# A nanobody against a DUF2185 domain-containing protein

The target is a DUF2185 domain-containing protein from Gammaproteobacteria.

Target sequence: MKFNDNYGVYVCPHVFNQESPVFVCVRDPDGDWQFFCHDEECPENSEPHLIGVGHLTEADPSINELTTLAPNTFAERQSPEEPWLFGEIE

Starting nanobody, numbered sequentially rather than by an antibody scheme: DVQLVESGGGLVQAGGSLRLSCAASGFTIDDYNMYWGRQAPGKGREWVSGIFTRGNLKAYASSVKGRFTISRDNAKNTLYLQMNNLKPEDTALYYCARGESPSSYSYYWGQGTQVTVSS

Every structure here is predicted, and every outcome comes from comparing computed interfaces rather than from measurement.

## CDR2 and the target's glutamates

When R54K/S101F is applied to the starting design, our first reference, contact with the target is predicted to strengthen. In CDR2, Arg54 only brushes target Glu40, whereas Lys54 forms a salt bridge, a pairing of opposite charges, with target Glu44. In CDR3, Ser101 grazes target His38, and Phe101 finds no lasting partner. The salt bridge is a tempting explanation, but the edits arrive together, so neither can take the credit. Both are carried forward as the new reference.

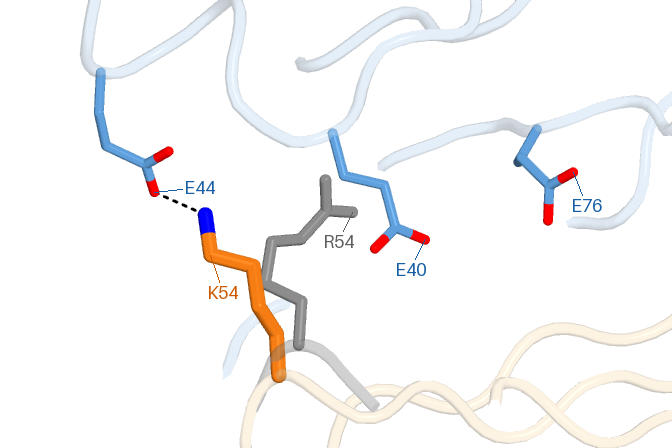
R54K beside target Glu40, Glu44 and Glu76, with the old side chain in gray, the new one in orange and target residues in blue. The close-ups each come from a single predicted structure, whose polar contacts are dashed; some don't hold up in repeat predictions, and the text doesn't count them.

F52R, also in CDR2, is computed to be favorable. Phe52 lies against target Phe74 and Glu76 but cannot offset a carboxylate's charge. Arg52 both packs against and forms salt bridges with target Glu40 and Glu76, which suggests that a long, positive side chain suits this acidic patch. Other binder residues gain too: Tyr35 hydrogen-bonds to target Glu76, Ala59 touches the same glutamate, and Lys54 pairs with target Glu41. This design becomes the reference.

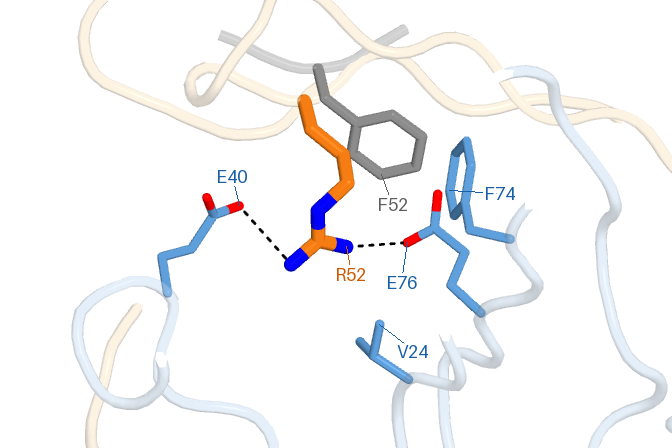
F52R among target Val24, Glu40, Phe74 and Glu76.

With K54R, predicted binding holds steady. Lys54 rests on target Glu40 and forms salt bridges with Glu41 and Glu44. Arginine keeps the Glu44 bridge, gives up the one to Glu41, and lies along target Glu40, Pro43 and Glu44. With Arg52 present, either positive residue seems to serve, a further reason not to credit lysine alone for the first design's result. The reference keeps Lys54.

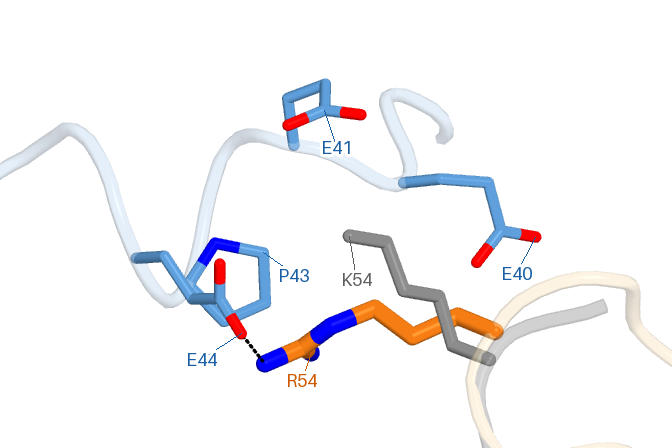
K54R with target Glu40, Glu41, Pro43 and Glu44.

## The tyrosines around target Gln78

The model says Y107D greatly weakens the interface. Tyr107, in CDR3, leans on target Gln78 and hydrogen-bonds to its backbone, while Asp107 makes no consistent contact. Binder Lys65 also loses touch with target Phe86, although Arg52 picks up target Phe74. Aspartate is probably too short to replace the ring, and it brings negative charge toward an already acidic target. The edit is dropped.

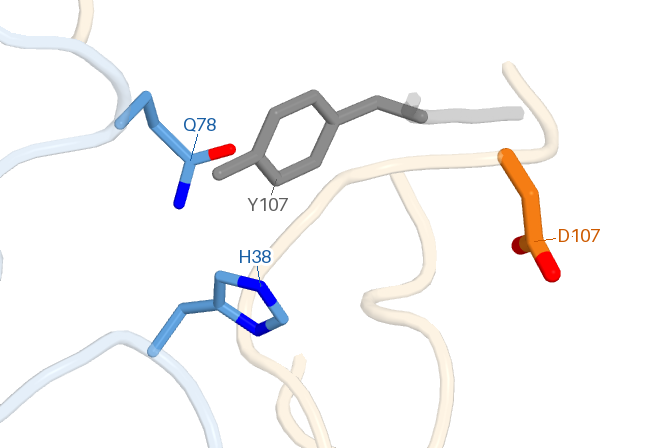
Y107D near target His38 and Gln78.

For Y35S, in CDR1, the computed verdict is strongly destabilizing for binding. Tyr35 hydrogen-bonds to target Glu76 and presses against Gln78. With serine, the model cannot place the nanobody reliably, so there are no new contacts to read. Both side chains carry a hydroxyl, but serine holds it close to the backbone, and the likely loss is tyrosine's reach and packing surface. Tyr35 stays.

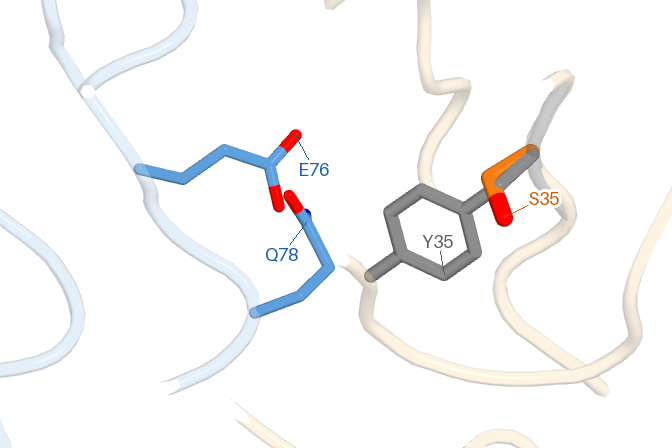
Y35S laid onto the reference pose, with target Glu76 and Gln78.

## CDR2 and CDR3 along the target's His38 to Glu44 stretch

When K54I is applied, contact with the target should persist essentially unchanged in the model. Isoleucine still rests against target Glu40 but cannot make lysine's salt bridges to Glu41 and Glu44. Meanwhile, binder Pro102 gains a backbone hydrogen bond to target His38, and binder Tyr105 reaches target Pro80. These gains may compensate, or the bridges may be worth little, as is common when water competes for the charges. The reference is unchanged.

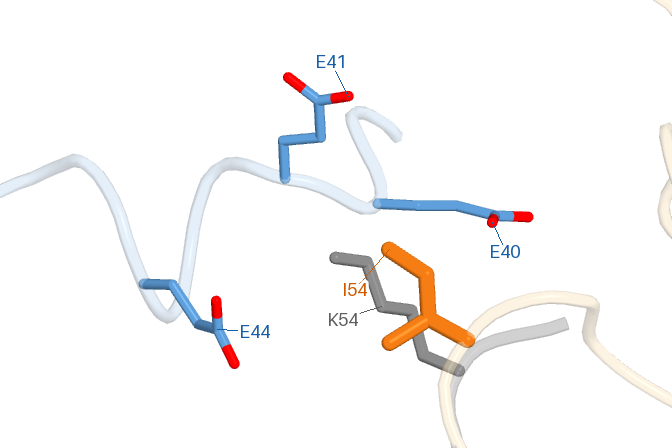
K54I alongside target Glu40, Glu41 and Glu44.

F101R has no appreciable predicted effect. Neither phenylalanine nor arginine at this CDR3 position holds on to the target, so the added charge finds no partner. Binder Tyr35 loses its hydrogen bond to target Glu76, and binder Arg52 its packing on that residue, at no evident cost. A contact can therefore vanish from a model without the design getting worse. Phe101 remains in the reference.

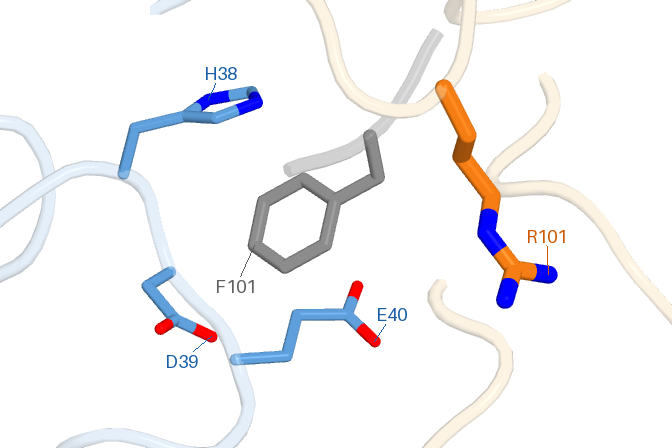
F101R with target His38, Asp39 and Glu40.

## CDR3 and CDR1 near target Phe23 and Gln78

With Y105P, binding is expected to stay about level. Tyr105, in CDR3, sits against target Phe23. Proline keeps that contact and also touches target His38, to which the backbone of binder Pro102 now hydrogen-bonds. Proline's small nonpolar ring apparently offers enough surface, so this position does not seem to need an aromatic residue. The reference retains Tyr105.

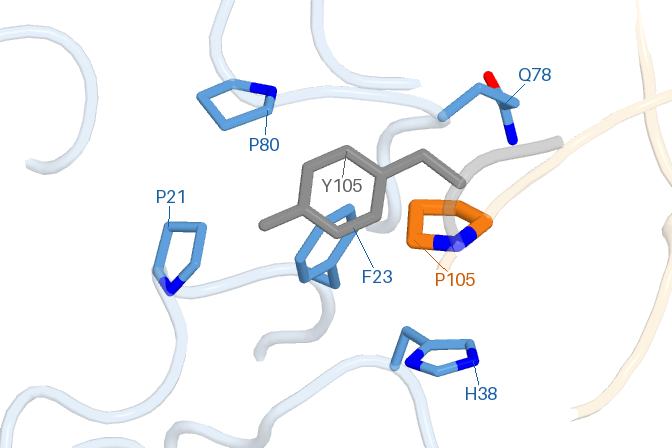
Y105P with target Pro21, Phe23, His38, Gln78 and Pro80.

According to the model, Y35D/Y105L weakens the interface severely. No dependable pose emerges, so we cannot tell whether Leu105 would take over the contact with target Phe23. Asp35 removes the tyrosine that engages target Glu76 and Gln78, and would put a negative charge near that glutamate. Since Y35S alone is very damaging and position 105 accepts proline, Y35D is the likelier cause, though this design does not isolate it. Neither edit is kept.

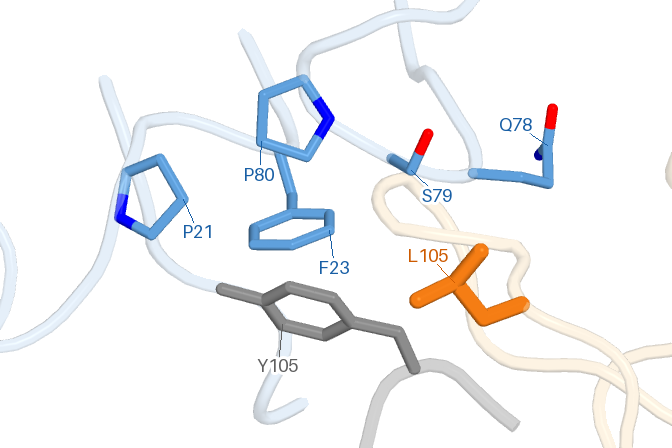
Y105L laid onto the reference pose, near target Pro21, Phe23, Gln78, Ser79 and Pro80.

## CDR2 and the target strands bearing Phe74 and Phe86

The predicted verdict on L57F/F101M is destabilizing for binding. Phe57 touches target Phe74 and Ile89 just as Leu57 does, and Met101, like Phe101, has no stable partner. The losses lie elsewhere: binder Tyr35 no longer hydrogen-bonds to target Glu76, and Arg52 and Lys54 stop packing against target Glu76 and Glu40, respectively. The larger ring may nudge CDR2, but F101R shows similar losses without penalty, so the contacts do not fully explain the result. The reference stands.

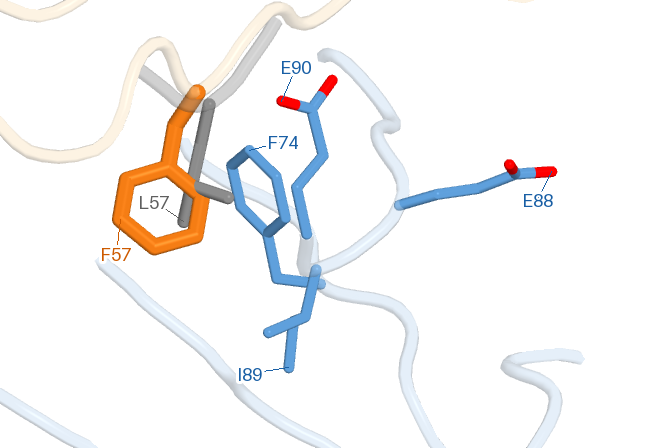
L57F beside target Phe74, Glu88, Ile89 and Glu90.

When R52K/Y107H is applied, contact with the target is expected to weaken sharply. Lys52 preserves the salt bridges to target Glu40 and Glu76, but its packing shifts from those residues to Phe74. His107 hydrogen-bonds to target Gln78, as binder Tyr35 now does, yet lacks Tyr107's packing and backbone bond there. Binder Lys65 and Tyr105 also let go of target Phe86 and Phe23, respectively. Either edit could be responsible, but together they suggest that conserving charge and aromatic character is not enough when shape changes. Both are discarded.

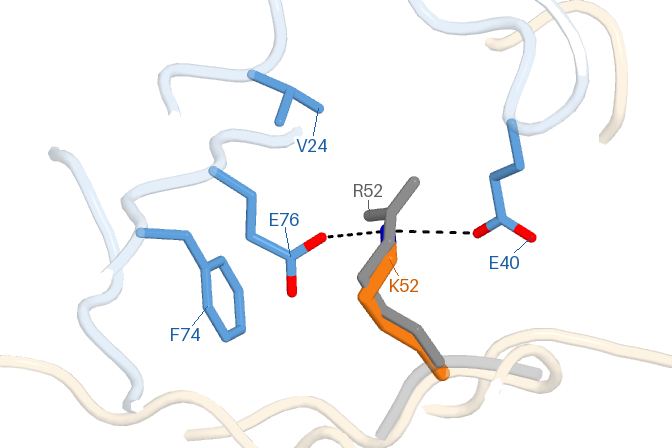
R52K among target Val24, Glu40, Phe74 and Glu76.

K54R/A59K/S104E is computed to be highly unfavorable, and the nanobody's placement is too uncertain to interpret. In the reference, Ala59 nestles among target Phe74, Glu76, Leu85 and Phe86, while Ser104 in CDR3 only skims target His38. K54R alone is neutral, which points to the other edits. Lysine may be too long and too polar for alanine's largely hydrophobic niche, and Glu104 may be repelled by the acidic target. None of these edits goes forward.

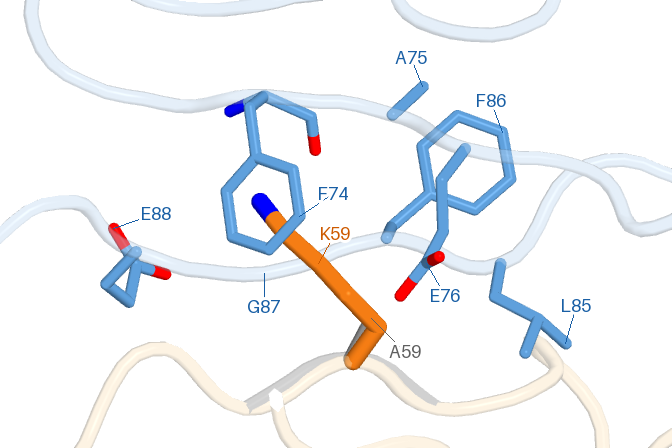
A59K laid onto the reference pose, amid target residues including Phe74, Glu76, Leu85 and Phe86.

With K54R/K58M, modelled binding is about the same. Arg54 again bridges to target Glu44 but not Glu41, lies against Pro43 and Glu44, and here hydrogen-bonds to the backbone of Glu40. Met58, like Lys58, makes only glancing contact with target Phe74 and the stretch from Phe86 to Glu88, which may be why its charge matters little. Binder Pro102 and Tyr105 gain contacts with target His38 and Pro80, while binder Lys65 loses target Phe86. The reference does not change.

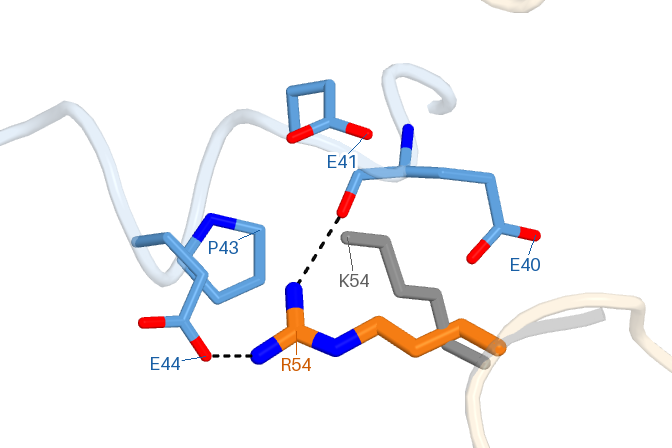
K54R next to target Glu40, Glu41, Pro43 and Glu44.

The model finds that A59F weakens the interface. Phenylalanine touches the same target residues as alanine (Phe74, Glu76, Leu85 and Phe86), so its bulk earns it no new partner. Binder Ser62 gains contact with target Phe86, but Tyr35 loses its hydrogen bond to target Glu76, and Arg52 and Lys54 lose packing on target Glu76 and Glu40. One reading is that the ring props apart surfaces that a methyl group allows to close. Ala59 is retained.

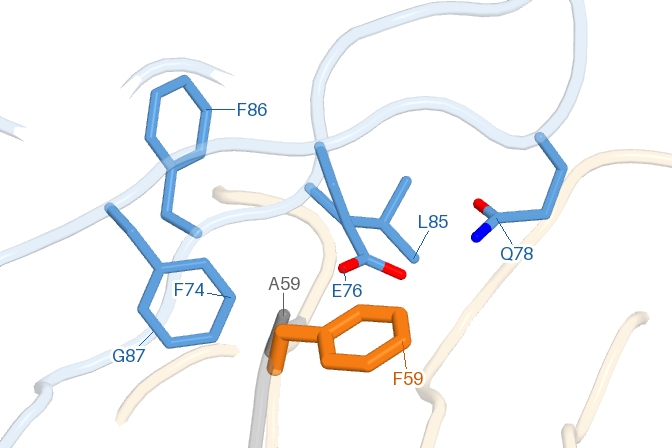
A59F with target Phe74, Glu76, Gln78, Leu85, Phe86 and Gly87.

For R52N/K54R/F101Q, the prediction is a large destabilization of binding, with no trustworthy pose. Asn52 is short and uncharged, so it cannot reproduce Arg52's salt bridges to target Glu40 and Glu76. K54R is tolerated alone, and Phe101 has no regular contact to lose. Suspicion therefore falls on R52N, although it is not tested by itself. The reference is kept.

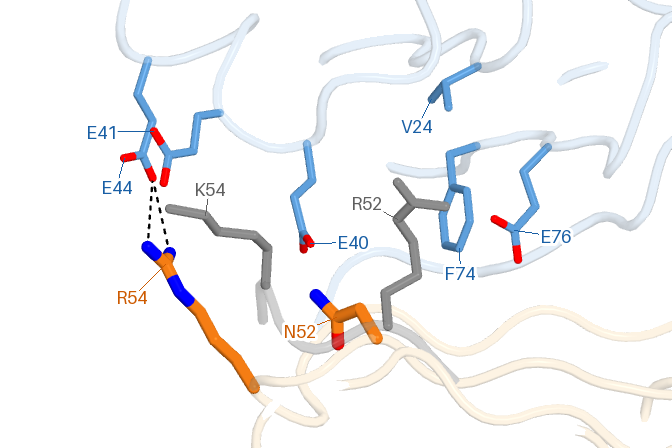
R52N and K54R laid onto the reference pose, with target Val24, Glu40, Glu41, Glu44, Phe74 and Glu76.

## CDR3 beside target Phe23 and His38

When E100R/Y105K is applied, predicted contact with the target weakens greatly. Glu100 only just reaches target His38, whereas Arg100 settles against target Phe23. Lys105 gives up tyrosine's contact with Phe23 and finds no replacement, and binder Tyr107 loses its hydrogen bond to the backbone of target Gln78. CDR3 may be rearranging under either edit or both. Added positive charge is evidently no guarantee of improvement against an acidic target, and the design is set aside.

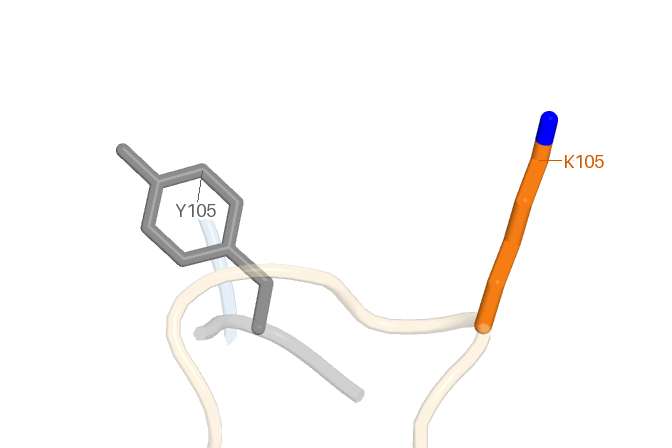
Y105K with the old binder laid onto the new pose, where no target residue is close enough to be drawn.

G99L/F101S/P102A is predicted to be favorable. Positions 99 and 101 have no sustained target contact before or after, but Ala102 packs against target His38, which Pro102 merely grazes. Packing also grows elsewhere, with binder Tyr35, Arg52 and Tyr105 meeting target Glu76, Phe74 and Pro80, respectively. Replacing a flexible glycine and a constrained proline changes the shapes a loop can adopt, so CDR3 may now sit better, though no single edit can be credited. This design becomes the reference.

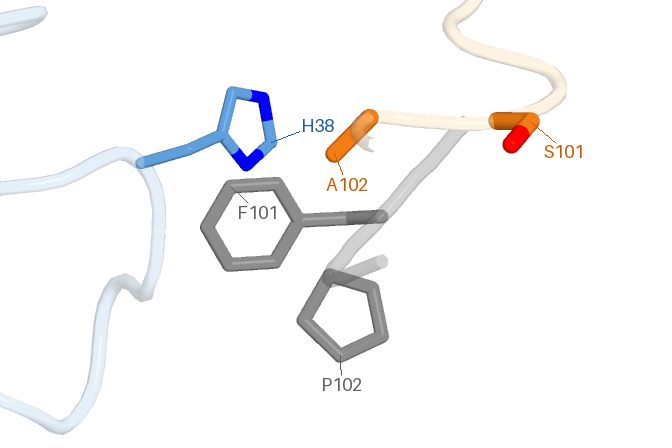
P102A and F101S near target His38, with the old binder laid onto the new pose.

## The whole interface

This last reference is the best design overall, with a predicted interface far better than the starting one and a confidently modelled pose. It carries F52R/R54K/G99L/P102A, and position 101 is back to serine.

Final sequence: DVQLVESGGGLVQAGGSLRLSCAASGFTIDDYNMYWGRQAPGKGREWVSGIRTKGNLKAYASSVKGRFTISRDNAKNTLYLQMNNLKPEDTALYYCARLESASSYSYYWGQGTQVTVSS

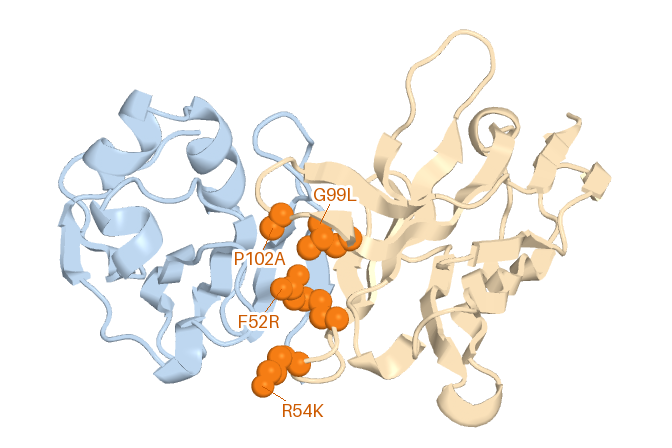
The final complex, with the target in pale blue, the binder in pale orange and side chains that differ from the start as orange spheres.

The predictions favor a binder that combines well-placed positive charge with close packing. At position 52 they favor arginine, which pairs with target Glu40 and Glu76. They favor tyrosine at 35, against target Glu76 and Gln78, and at 107, against Gln78. Facing target Phe74 and its neighbors, they prefer a small residue at 59 and, less certainly, leucine at 57. Some unedited binder residues also take part, though their importance is untested: Asn33 hydrogen-bonds to target Glu40, framework Trp47 lies against target Gln78, Glu82 and Leu85, and framework Tyr60 pairs backbone to backbone with target Phe86.

There is more freedom at binder position 54, which accepts lysine, arginine or isoleucine, and at 105, where tyrosine or proline can cover target Phe23. Leu99, Ser101 and Ala102 are favored as a set. The predictions argue against short polar replacements for Tyr35 or Tyr107 and against bulk at 59. On the weaker evidence of combined edits, they also discourage replacing Arg52 or putting positive residues at both 100 and 105.